The target is a sterol-binding protein from Chloroflexota.

Target sequence: MAEKAANLQEAFEMMAARFNPNAAKGVNAIFQFELSGDDGGKYWIKIADQQMEAHEGEHESPTLTIIATAENYLKLVNGEIAPMTAFMQGKLRVKGNMGEAMKLQSIFGL

Starting minibinder sequence: SEEANPRFNKEDVRFLIEIVKKVMKKKGIKKEEAEKEVREFYKKKKDTEKSRQAKKAMLQIVKIIFTISEKQLEKFLKILKALLKELENQ

Predicted starting complex, target first:
């Protein structure tokens, strides 16, 4: 029985299951994900009032955008590479406020 | 499969380690002073697209290190030291 996400749908389901409302206190943001590759896709997560919503597609006006290959993002969600290591290796890019992006680690247990 | 294009070389990682250490001292460096040090560090480098992107990423990281806890900084410092050791062995 695998406790690791095999695809992006499972990755976002695991993120939702890991959501930590206490770590989301005071956060009001829309995180757009642009995940390239054959099994890639676009998703966005809204966080407000210590609650989250996850949606497939593009948001009109995201607060920031996370860019990676689907393969590398799955490794991140599965704990196979640390987010800051991925960022330093160029496997993870952020358009927008990196401080807001770093909150994803505590909010989703990444 | 495509290989990642690393943002930082050994010198960049050494520099960041020193910045983190300065932030962790009791009379730690202030954010504006750290950002000035980043700008001076990259001013000495050849002006290339790679060095410009490294500078932008370094400034993002420096801003972050002033918003996280001391425990998170300690963990980050350990990660940086491990990365440096790996790069030095290549």
């Amino acid at each position: 029985m695998a406790e690791k996400a095999a695809n992006l749908q499972e990755a976002f389901e695991m993120m939702a299951a890991r959501f930590n409302p206490n770590a989301a206190k005071g956060v009001n943001a829309i995180f757009q994900f642009e995940l390239s590759g054959d099994d890639g896709g676009k998703y966005w997560i809204k966080i407000a009032d210590q609650q989250m919503e996850a949606h497939e597609g593009e948001h009109e006006s995201p607060t920031l955008t996370i860019i990676a290959t689907a393969e590398n993002y799955l490794k991140l969600v599965n704990g196979e590479i640390a987010p800051m290591t991925a960022f330093m290796q160029g496997k993870l890019r952020v358009k927008g406020n990196m401080g807001e992006a770093m909150k994803l680690q505590s909010i989703f247990g990444l | 499969s495509e290989e990642a294009n690393p943002r930082f070389n050994k010198e960049d990682v050494r520099f960041l380690i020193e910045i983190v250490k300065k932030v962790m001292k009791k009379k730690g460096i202030k954010k504006e002073e750290a950002e000035k040090e980043v700008r001076e560090f990259y001013k000495k480098k050849k002006d290339t697209e790679k060095s410009r992107q490294a500078k932008k990423a370094m400034l993002q990281i420096v801003k972050i290190i002033f918003t996280i806890s001391e425990k998170q900084l300690e963990k980050f410092l350990k990660i940086l030291k491990a990365l440096l050791k790996e790069l030095e062995n290549q």

All structures and binding effects described here are computed predictions, not measurements.

## Trial 1: Q60F

Q60F places an aromatic ring in helix 3 of the starting design, which is the first parent (the best design so far). This parent has no reliable modelled pose, so no contacts can be assigned to its Gln60. With Q60F, predicted binding is essentially unaffected, and the parent stays. The new Phe60 lies against target Met98 and Met102, but this hydrophobic contact appears insufficient by itself.

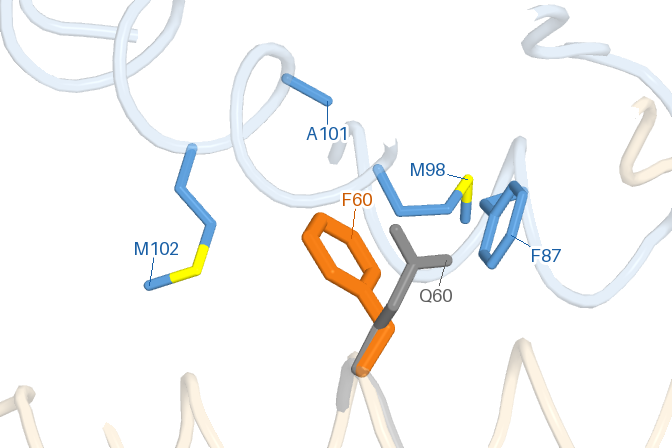
Q60F near target Phe87, Met98, Ala101 and Met102, with the old binder laid onto the new pose and the old side chain gray, the new one orange and target residues blue. Here and below, any dashes link polar atoms that lie close in one sampled model; the text goes by what most predictions agree on, which may be fewer bonds.

## Trial 2: Q60L/I68F

Q60L/I68F changes binder Gln60 in helix 3 and Ile68 in the following loop, neither of which has assignable contacts. The computed call is that binding is far up, and both mutations are carried forward. Binder Phe68 rests on target Met102, while binder Leu60 makes no consistent contact. Aromatic rings pair well with methionine and may help settle the pose here, but the effects of the two mutations cannot be separated.

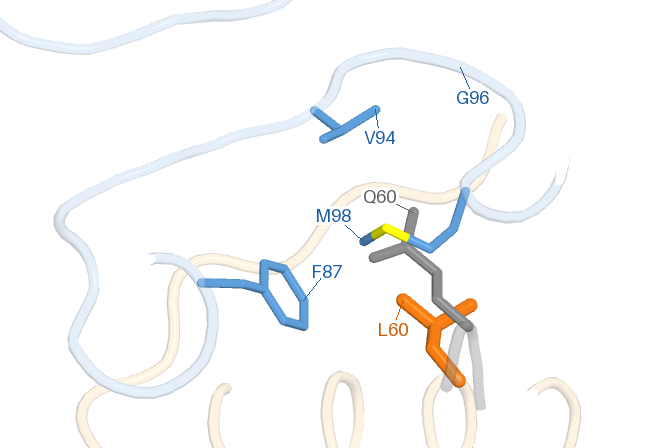
Q60L with target Phe87, Val94, Gly96 and Met98.

## Trial 3: S1T

S1T adds a methyl group to the binder's first residue, which grazes target Gly96. The takeaway is that predicted binding deteriorates, and the parent is kept.

Binder Thr1 has no stable contact, although its neighbor Glu2 gains a backbone hydrogen bond with target Gly96. Further away, the backbone of binder Phe8 loses its hydrogen bond to target Gln89, and binder Ile79 and Leu83 leave target Ala82 and Thr85, respectively. A rearranged terminus may therefore disturb the rest of the interface.

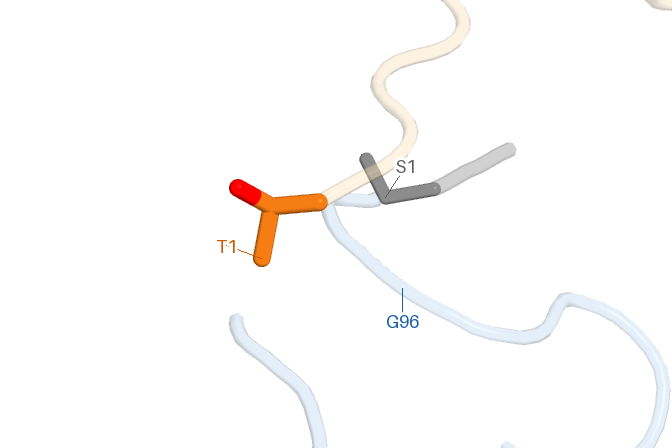
S1T with target Gly96.

## Trial 4: E2S

E2S shortens and neutralizes binder Glu2, an N-terminal loop residue in marginal contact with target Gly96. The variant likely ranks below the parent as a binder and is dropped. Ser2 finds no steady partner, binder Pro6 comes off target Met88, and the hydrogen bond from binder Phe8 to target Gln89 is lost. The loop may sit differently, though the glutamate's own contacts do not explain why.

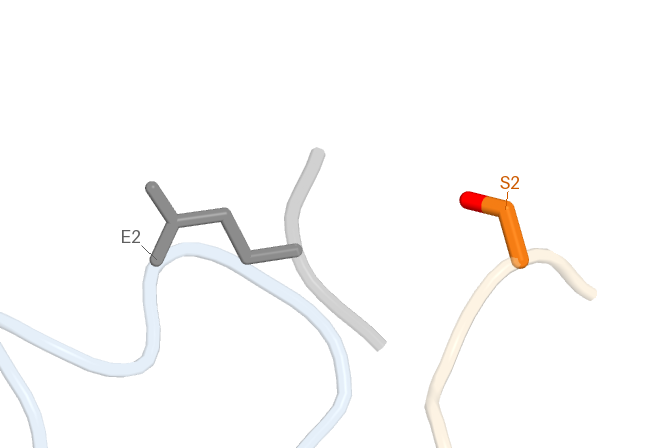
E2S, with the old binder laid onto the new pose and no target residue near enough to draw.

## Trial 5: I79E

I79E introduces a charge in binder helix 4, where Ile79 packs against Ala82 in a target loop. Applied to the parent, it is predicted to favor binding and is carried forward. Glu79 keeps that contact, and binder Phe76 now also reaches target Met88. No new salt bridge appears. Glutamate may suit a partly exposed helical site, packing through its methylene groups while its charge faces water.

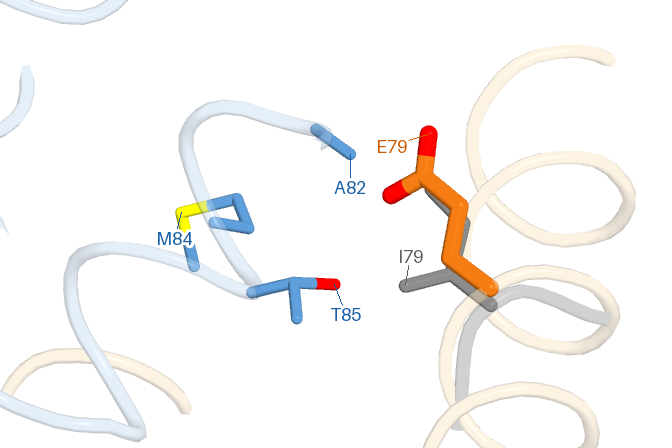
I79E with target Ala82, Met84 and Thr85.

## Trial 6: R7I/L80F

R7I/L80F replaces binder Arg7, a loop residue that brushes target Met88 and Gln89, and Leu80 of helix 4, which rests on that same methionine. The variant is expected to show a large loss in affinity, so the parent stands.

Binder Ile7 remains peripheral, and binder Phe80 spans target Met84 and Met88. Binder Glu3 and Leu83 gain contacts, but binder Pro6 and Phe76 both lose target Met88. The larger ring may crowd its neighbors, although removal of the arginine could also contribute.

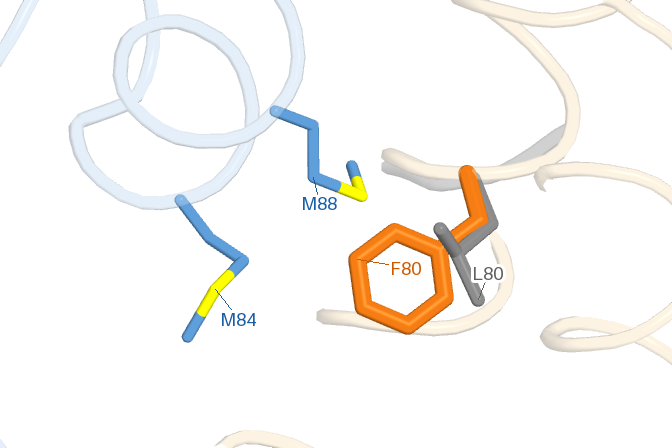
L80F with target Met84 and Met88.

## Trial 7: F8M

F8M changes Phe8 in the binder's N-terminal loop, which both packs against target Met88 and forms a backbone-to-backbone hydrogen bond with it. Modelled binding suffers, and the mutation is not kept. Binder Met8 preserves both interactions and binder Leu16 joins in against target Met88, but the salt bridge from binder Glu3 to target Arg93 disappears. A flexible chain probably holds the loop less firmly than a flat, rigid ring.

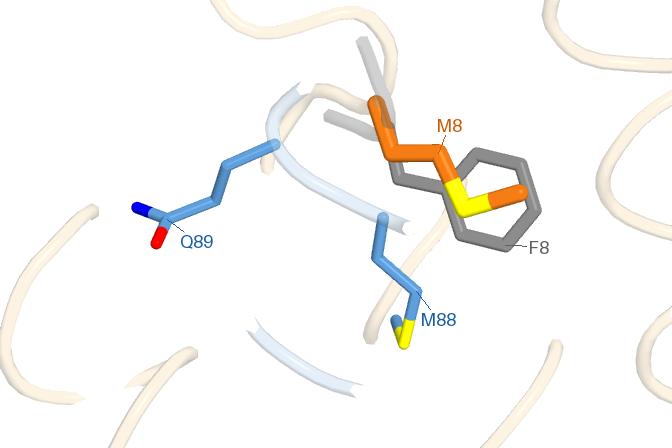
F8M with target Met88 and Gln89.

## Trial 8: A57V/L83Y

A57V/L83Y enlarges two binder residues: Ala57 in helix 3, which contacts target Phe87, and Leu83 in helix 4, which contacts target Thr85 and Gln89. The prediction is that binding is sharply down, leaving the parent in place.

Binder Val57 still meets target Phe87, and binder Tyr83 lies on target Met88 and Gln89, but the pose shifts. Binder Pro6 and Phe8 lose their backbone hydrogen bonds with target Gly90 and Met88, respectively. Either new side chain may be too bulky for the original fit.

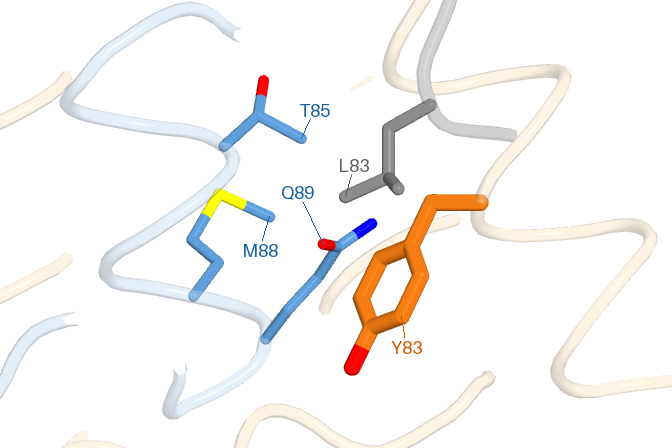
L83Y with target Thr85, Met88 and Gln89.

## Trial 9: F76A

F76A removes the ring of binder Phe76, which sits in helix 4 against target Met84 and Met88. The computed result is that binding deteriorates greatly, and Phe76 is retained. Ala76 only skims target Met84. New contacts from binder Glu3 to target Lys95 and binder Leu16 to target Met88 do not compensate, probably because alanine leaves part of the methionine surface uncovered.

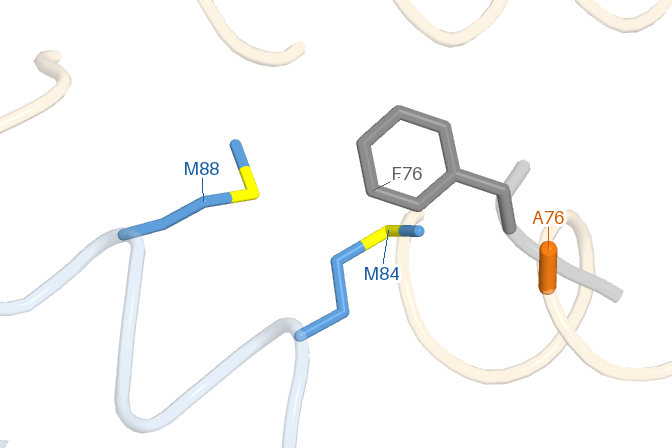
F76A with target Met84 and Met88.

## Trial 10: F8P

F8P puts proline in the binder loop where Phe8 packs and hydrogen-bonds with target Met88. The variant likely ranks far below the parent as a binder and is set aside.

Binder Pro8 still touches target Met88, but the hydrogen bond is gone, consistent with proline's lack of an amide hydrogen. Binder Pro6 loses its hold on target Met88 and Gly90, and binder Ala57 leaves target Phe87. Despite new packing by binder Leu16 and Leu60, removing both the aromatic ring and the backbone donor appears to unseat the loop.

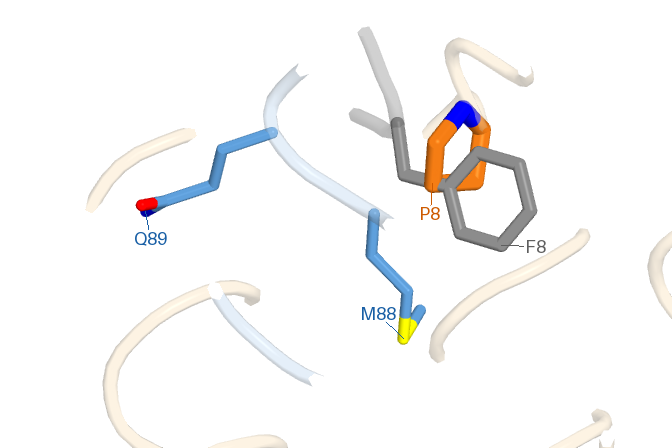
F8P with target Met88 and Gln89.

## Trial 11: A4V/F8Q

A4V/F8Q alters the binder loop at Ala4, which lightly touches target Phe87, and at Phe8, the partner of target Met88. Applied to the parent, the pair strongly disfavors predicted binding, and neither is adopted.

Binder Val4 gains a backbone hydrogen bond with target Val94 and packs against target Met98, while binder Gln8 keeps the interactions with target Met88. Among other rearrangements, binder Pro6 loses target Met88 and Gly90, and binder Ile64 loses target Met98. Polar glutamine may be a poor substitute for the ring, or valine may pull the loop out of position.

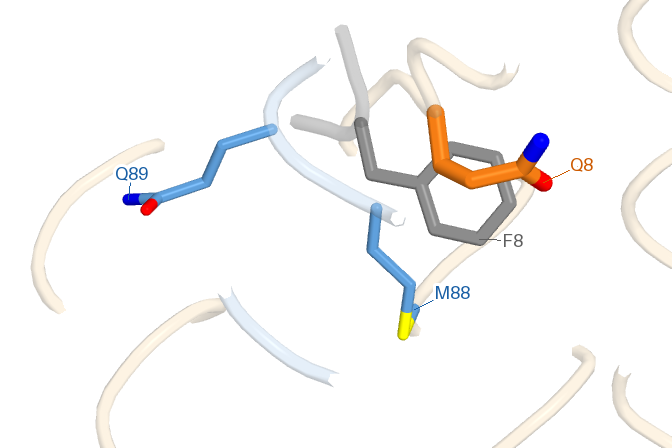
F8Q with target Met88 and Gln89.

## Trial 12: F76R/L87Q

F76R/L87Q makes binder helix 4 more polar at Phe76, which covers target Met84 and Met88, and at Leu87, which just reaches target Gln89. A large loss in affinity is expected, and the parent is unchanged. The variant cannot be placed reliably on the target. A charge against the methionines is a plausible cause, although this trial does not isolate it.

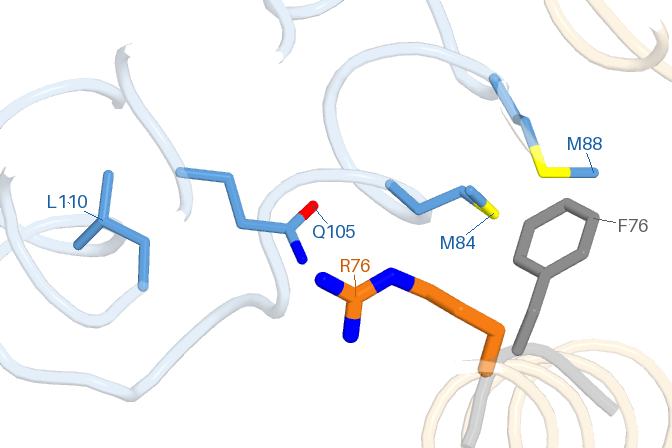
F76R with target Met84, Met88, Gln105 and Leu110.

## Trial 13: R7K/F8P

R7K/F8P changes adjacent binder loop residues: Arg7, at the fringe of target Met88 and Gln89, and Phe8, packed and hydrogen-bonded to that methionine. Predicted binding suffers badly, and the pair is dropped.

Binder Lys7 only grazes target Met88, and binder Pro8 packs there without the hydrogen bond. Binder Glu79 gains a hydrogen bond to target Thr85, but binder Pro6, Ala57 and Leu83 lose target Gly90, Phe87 and Thr85, respectively. The resemblance to F8P alone suggests that proline is enough to explain the result.

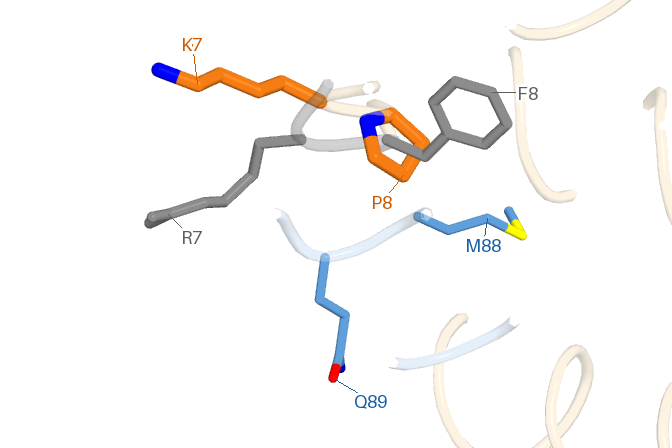
R7K/F8P with target Met88 and Gln89.

## Trial 14: F8L/E79P

F8L/E79P replaces binder Phe8, in the loop against target Met88, and binder Glu79, in helix 4 against target Ala82. The modelled call is that binding is far down, so the parent remains.

Binder Leu8 keeps the interactions with target Met88, whereas binder Pro79 gives up target Ala82 and merely brushes target Thr85. Binder residues 2 to 4 gain contacts, but binder Pro6 comes away from target Met88. Proline probably distorts helix 4, and leucine may not fill the space of the ring.

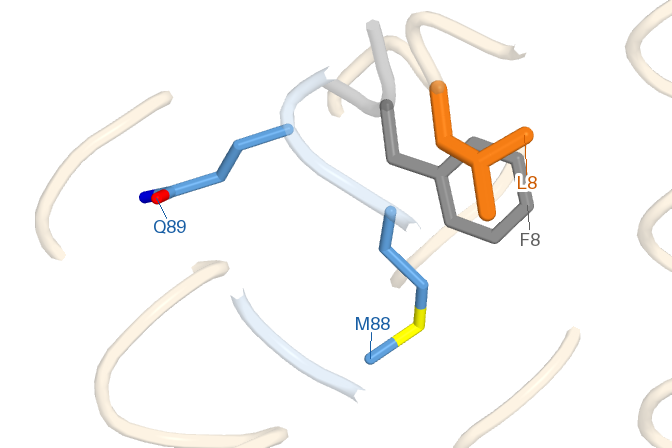
F8L with target Met88 and Gln89.

## Trial 15: N5Y/L83N

N5Y/L83N changes binder Asn5, a loop residue lying on Arg93 of a target strand, and binder Leu83, which meets target Thr85 and Gln89 from helix 4. The takeaway is that predicted binding improves, and this variant becomes the parent.

Both new residues keep those contacts, and binder Asn83 adds a hydrogen bond to target Gln89. Binder Glu3 trades its salt bridge with target Arg93 for packing on target Lys95 and a hydrogen bond to the backbone of target Gly96. Binder Phe76 loses target Met88. A small amide plausibly suits the polar threonine and glutamine better than leucine does, though this trial alone cannot divide the credit.

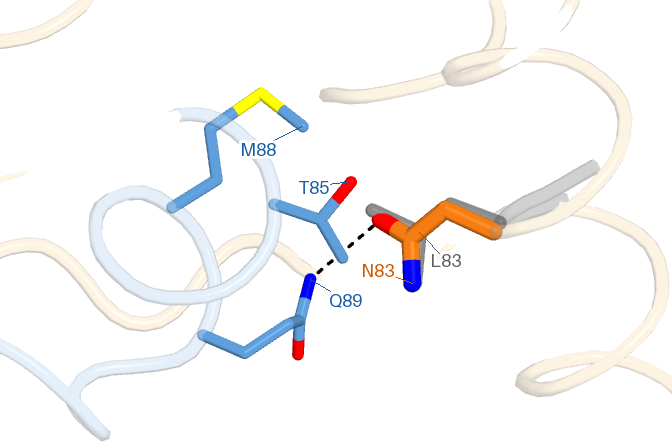
L83N with target Thr85, Met88 and Gln89.

## Trial 16: N83L

N83L restores leucine in binder helix 4 while keeping Tyr5. The outgoing Asn83 touches target Thr85 and Gln89 and hydrogen-bonds to the latter. The variant is predicted to rank far below the parent as a binder, and Asn83 stays.

Binder Leu83 packs against target Thr85, Met88 and Gln89, and binder Phe76 regains target Met88. However, leucine cannot make the side-chain hydrogen bond, and those from binder Glu3 to target Gly96 and binder Phe8 to target Gln89 also vanish. This single change shows that Asn83 matters in this background, probably because polar pairing is worth more here than extra hydrophobic contact.

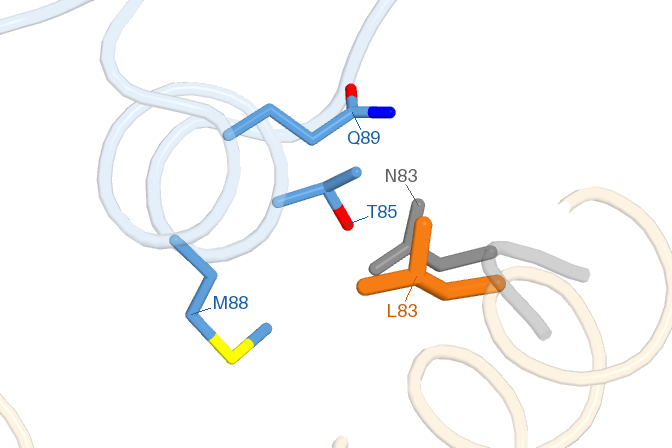
N83L with target Thr85, Met88 and Gln89.

## Trial 17: E3V/F76H

E3V/F76H replaces binder Glu3, which lies in the loop along target Lys95 and hydrogen-bonds to target Gly96, and binder Phe76, which rests on target Met84 from helix 4. The pair is computed to disfavor binding strongly and is not adopted. No dependable pose emerges. Valine cannot make glutamate's hydrogen bond, and histidine is more polar than phenylalanine, so either could be responsible.

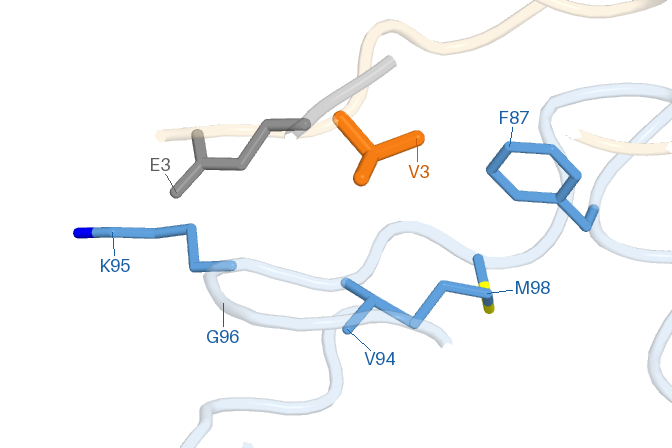
E3V with target Phe87, Val94, Lys95, Gly96 and Met98.

## Trial 18: E3V/F8M

E3V/F8M alters the binder loop at Glu3, the partner of target Lys95 and Gly96, and at Phe8, which packs against target Met88 and hydrogen-bonds through its backbone to both that residue and target Gln89. The variant is expected to show a large loss in affinity, and the parent is kept. Its position on the target is uncertain. F8M alone costs less in an earlier parent, which hints that weakening both ends of the loop compounds the damage.

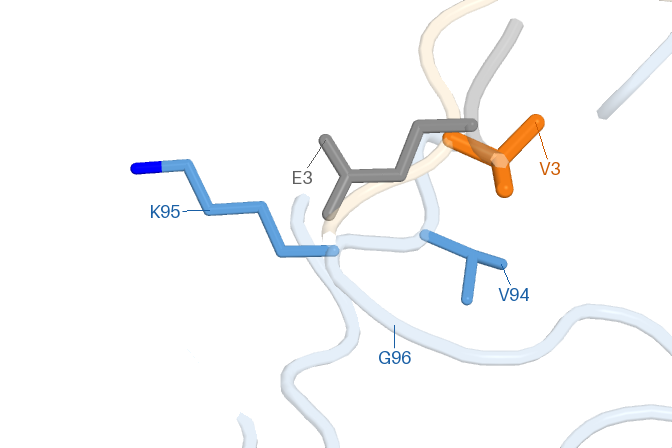
E3V with target Val94, Lys95 and Gly96, the variant laid onto the parent's pose.

## Final design and target preferences

The best design is the trial 15 variant, N5Y/Q60L/I68F/I79E/L83N relative to the start. It is predicted to bind far better than the starting design, with a confidently modelled interface.

Final sequence: SEEAYPRFNKEDVRFLIEIVKKVMKKKGIKKEEAEKEVREFYKKKKDTEKSRQAKKAMLLIVKIIFTFSEKQLEKFLKELKANLKELENQ

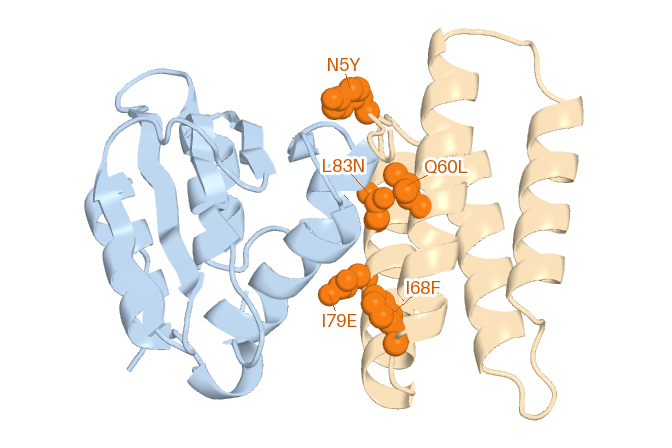
The whole final complex, with the target pale blue, the binder pale orange and side chains that differ from the start as orange spheres.

The predictions favor hydrophobic cover over target Met84, Phe87 and Met88, supplied by binder Pro6, Phe8, Ala57, Ile61, Phe76 and Leu80, with binder Ile64 on target Met98 and Met102. Single mutations support phenylalanine at binder positions 8 and 76. Binder Leu60 and Phe68 are favored as a pair, although neither is a steady contact in the final model.

Around this core, the predictions favor polar residues on binder helix 4: Glu79 beside target Ala82, and Asn83 hydrogen-bonded to target Gln89. They also favor an N-terminal loop held by hydrogen bonds from binder Glu3, Pro6 and Phe8 to the target backbone at Gly96, Gly90 and Met88, respectively. Binder Tyr5 lies on target Arg93, but has no demonstrated benefit of its own.

The binder changes to avoid, by these predictions, are proline or methionine at position 8, loss of the ring at 76, a return to leucine at 83, and even the modest S1T and E2S. Added bulk at 57, 80 or 83, proline at 79 and valine at 3 also look unfavorable, although each is tested only alongside another mutation.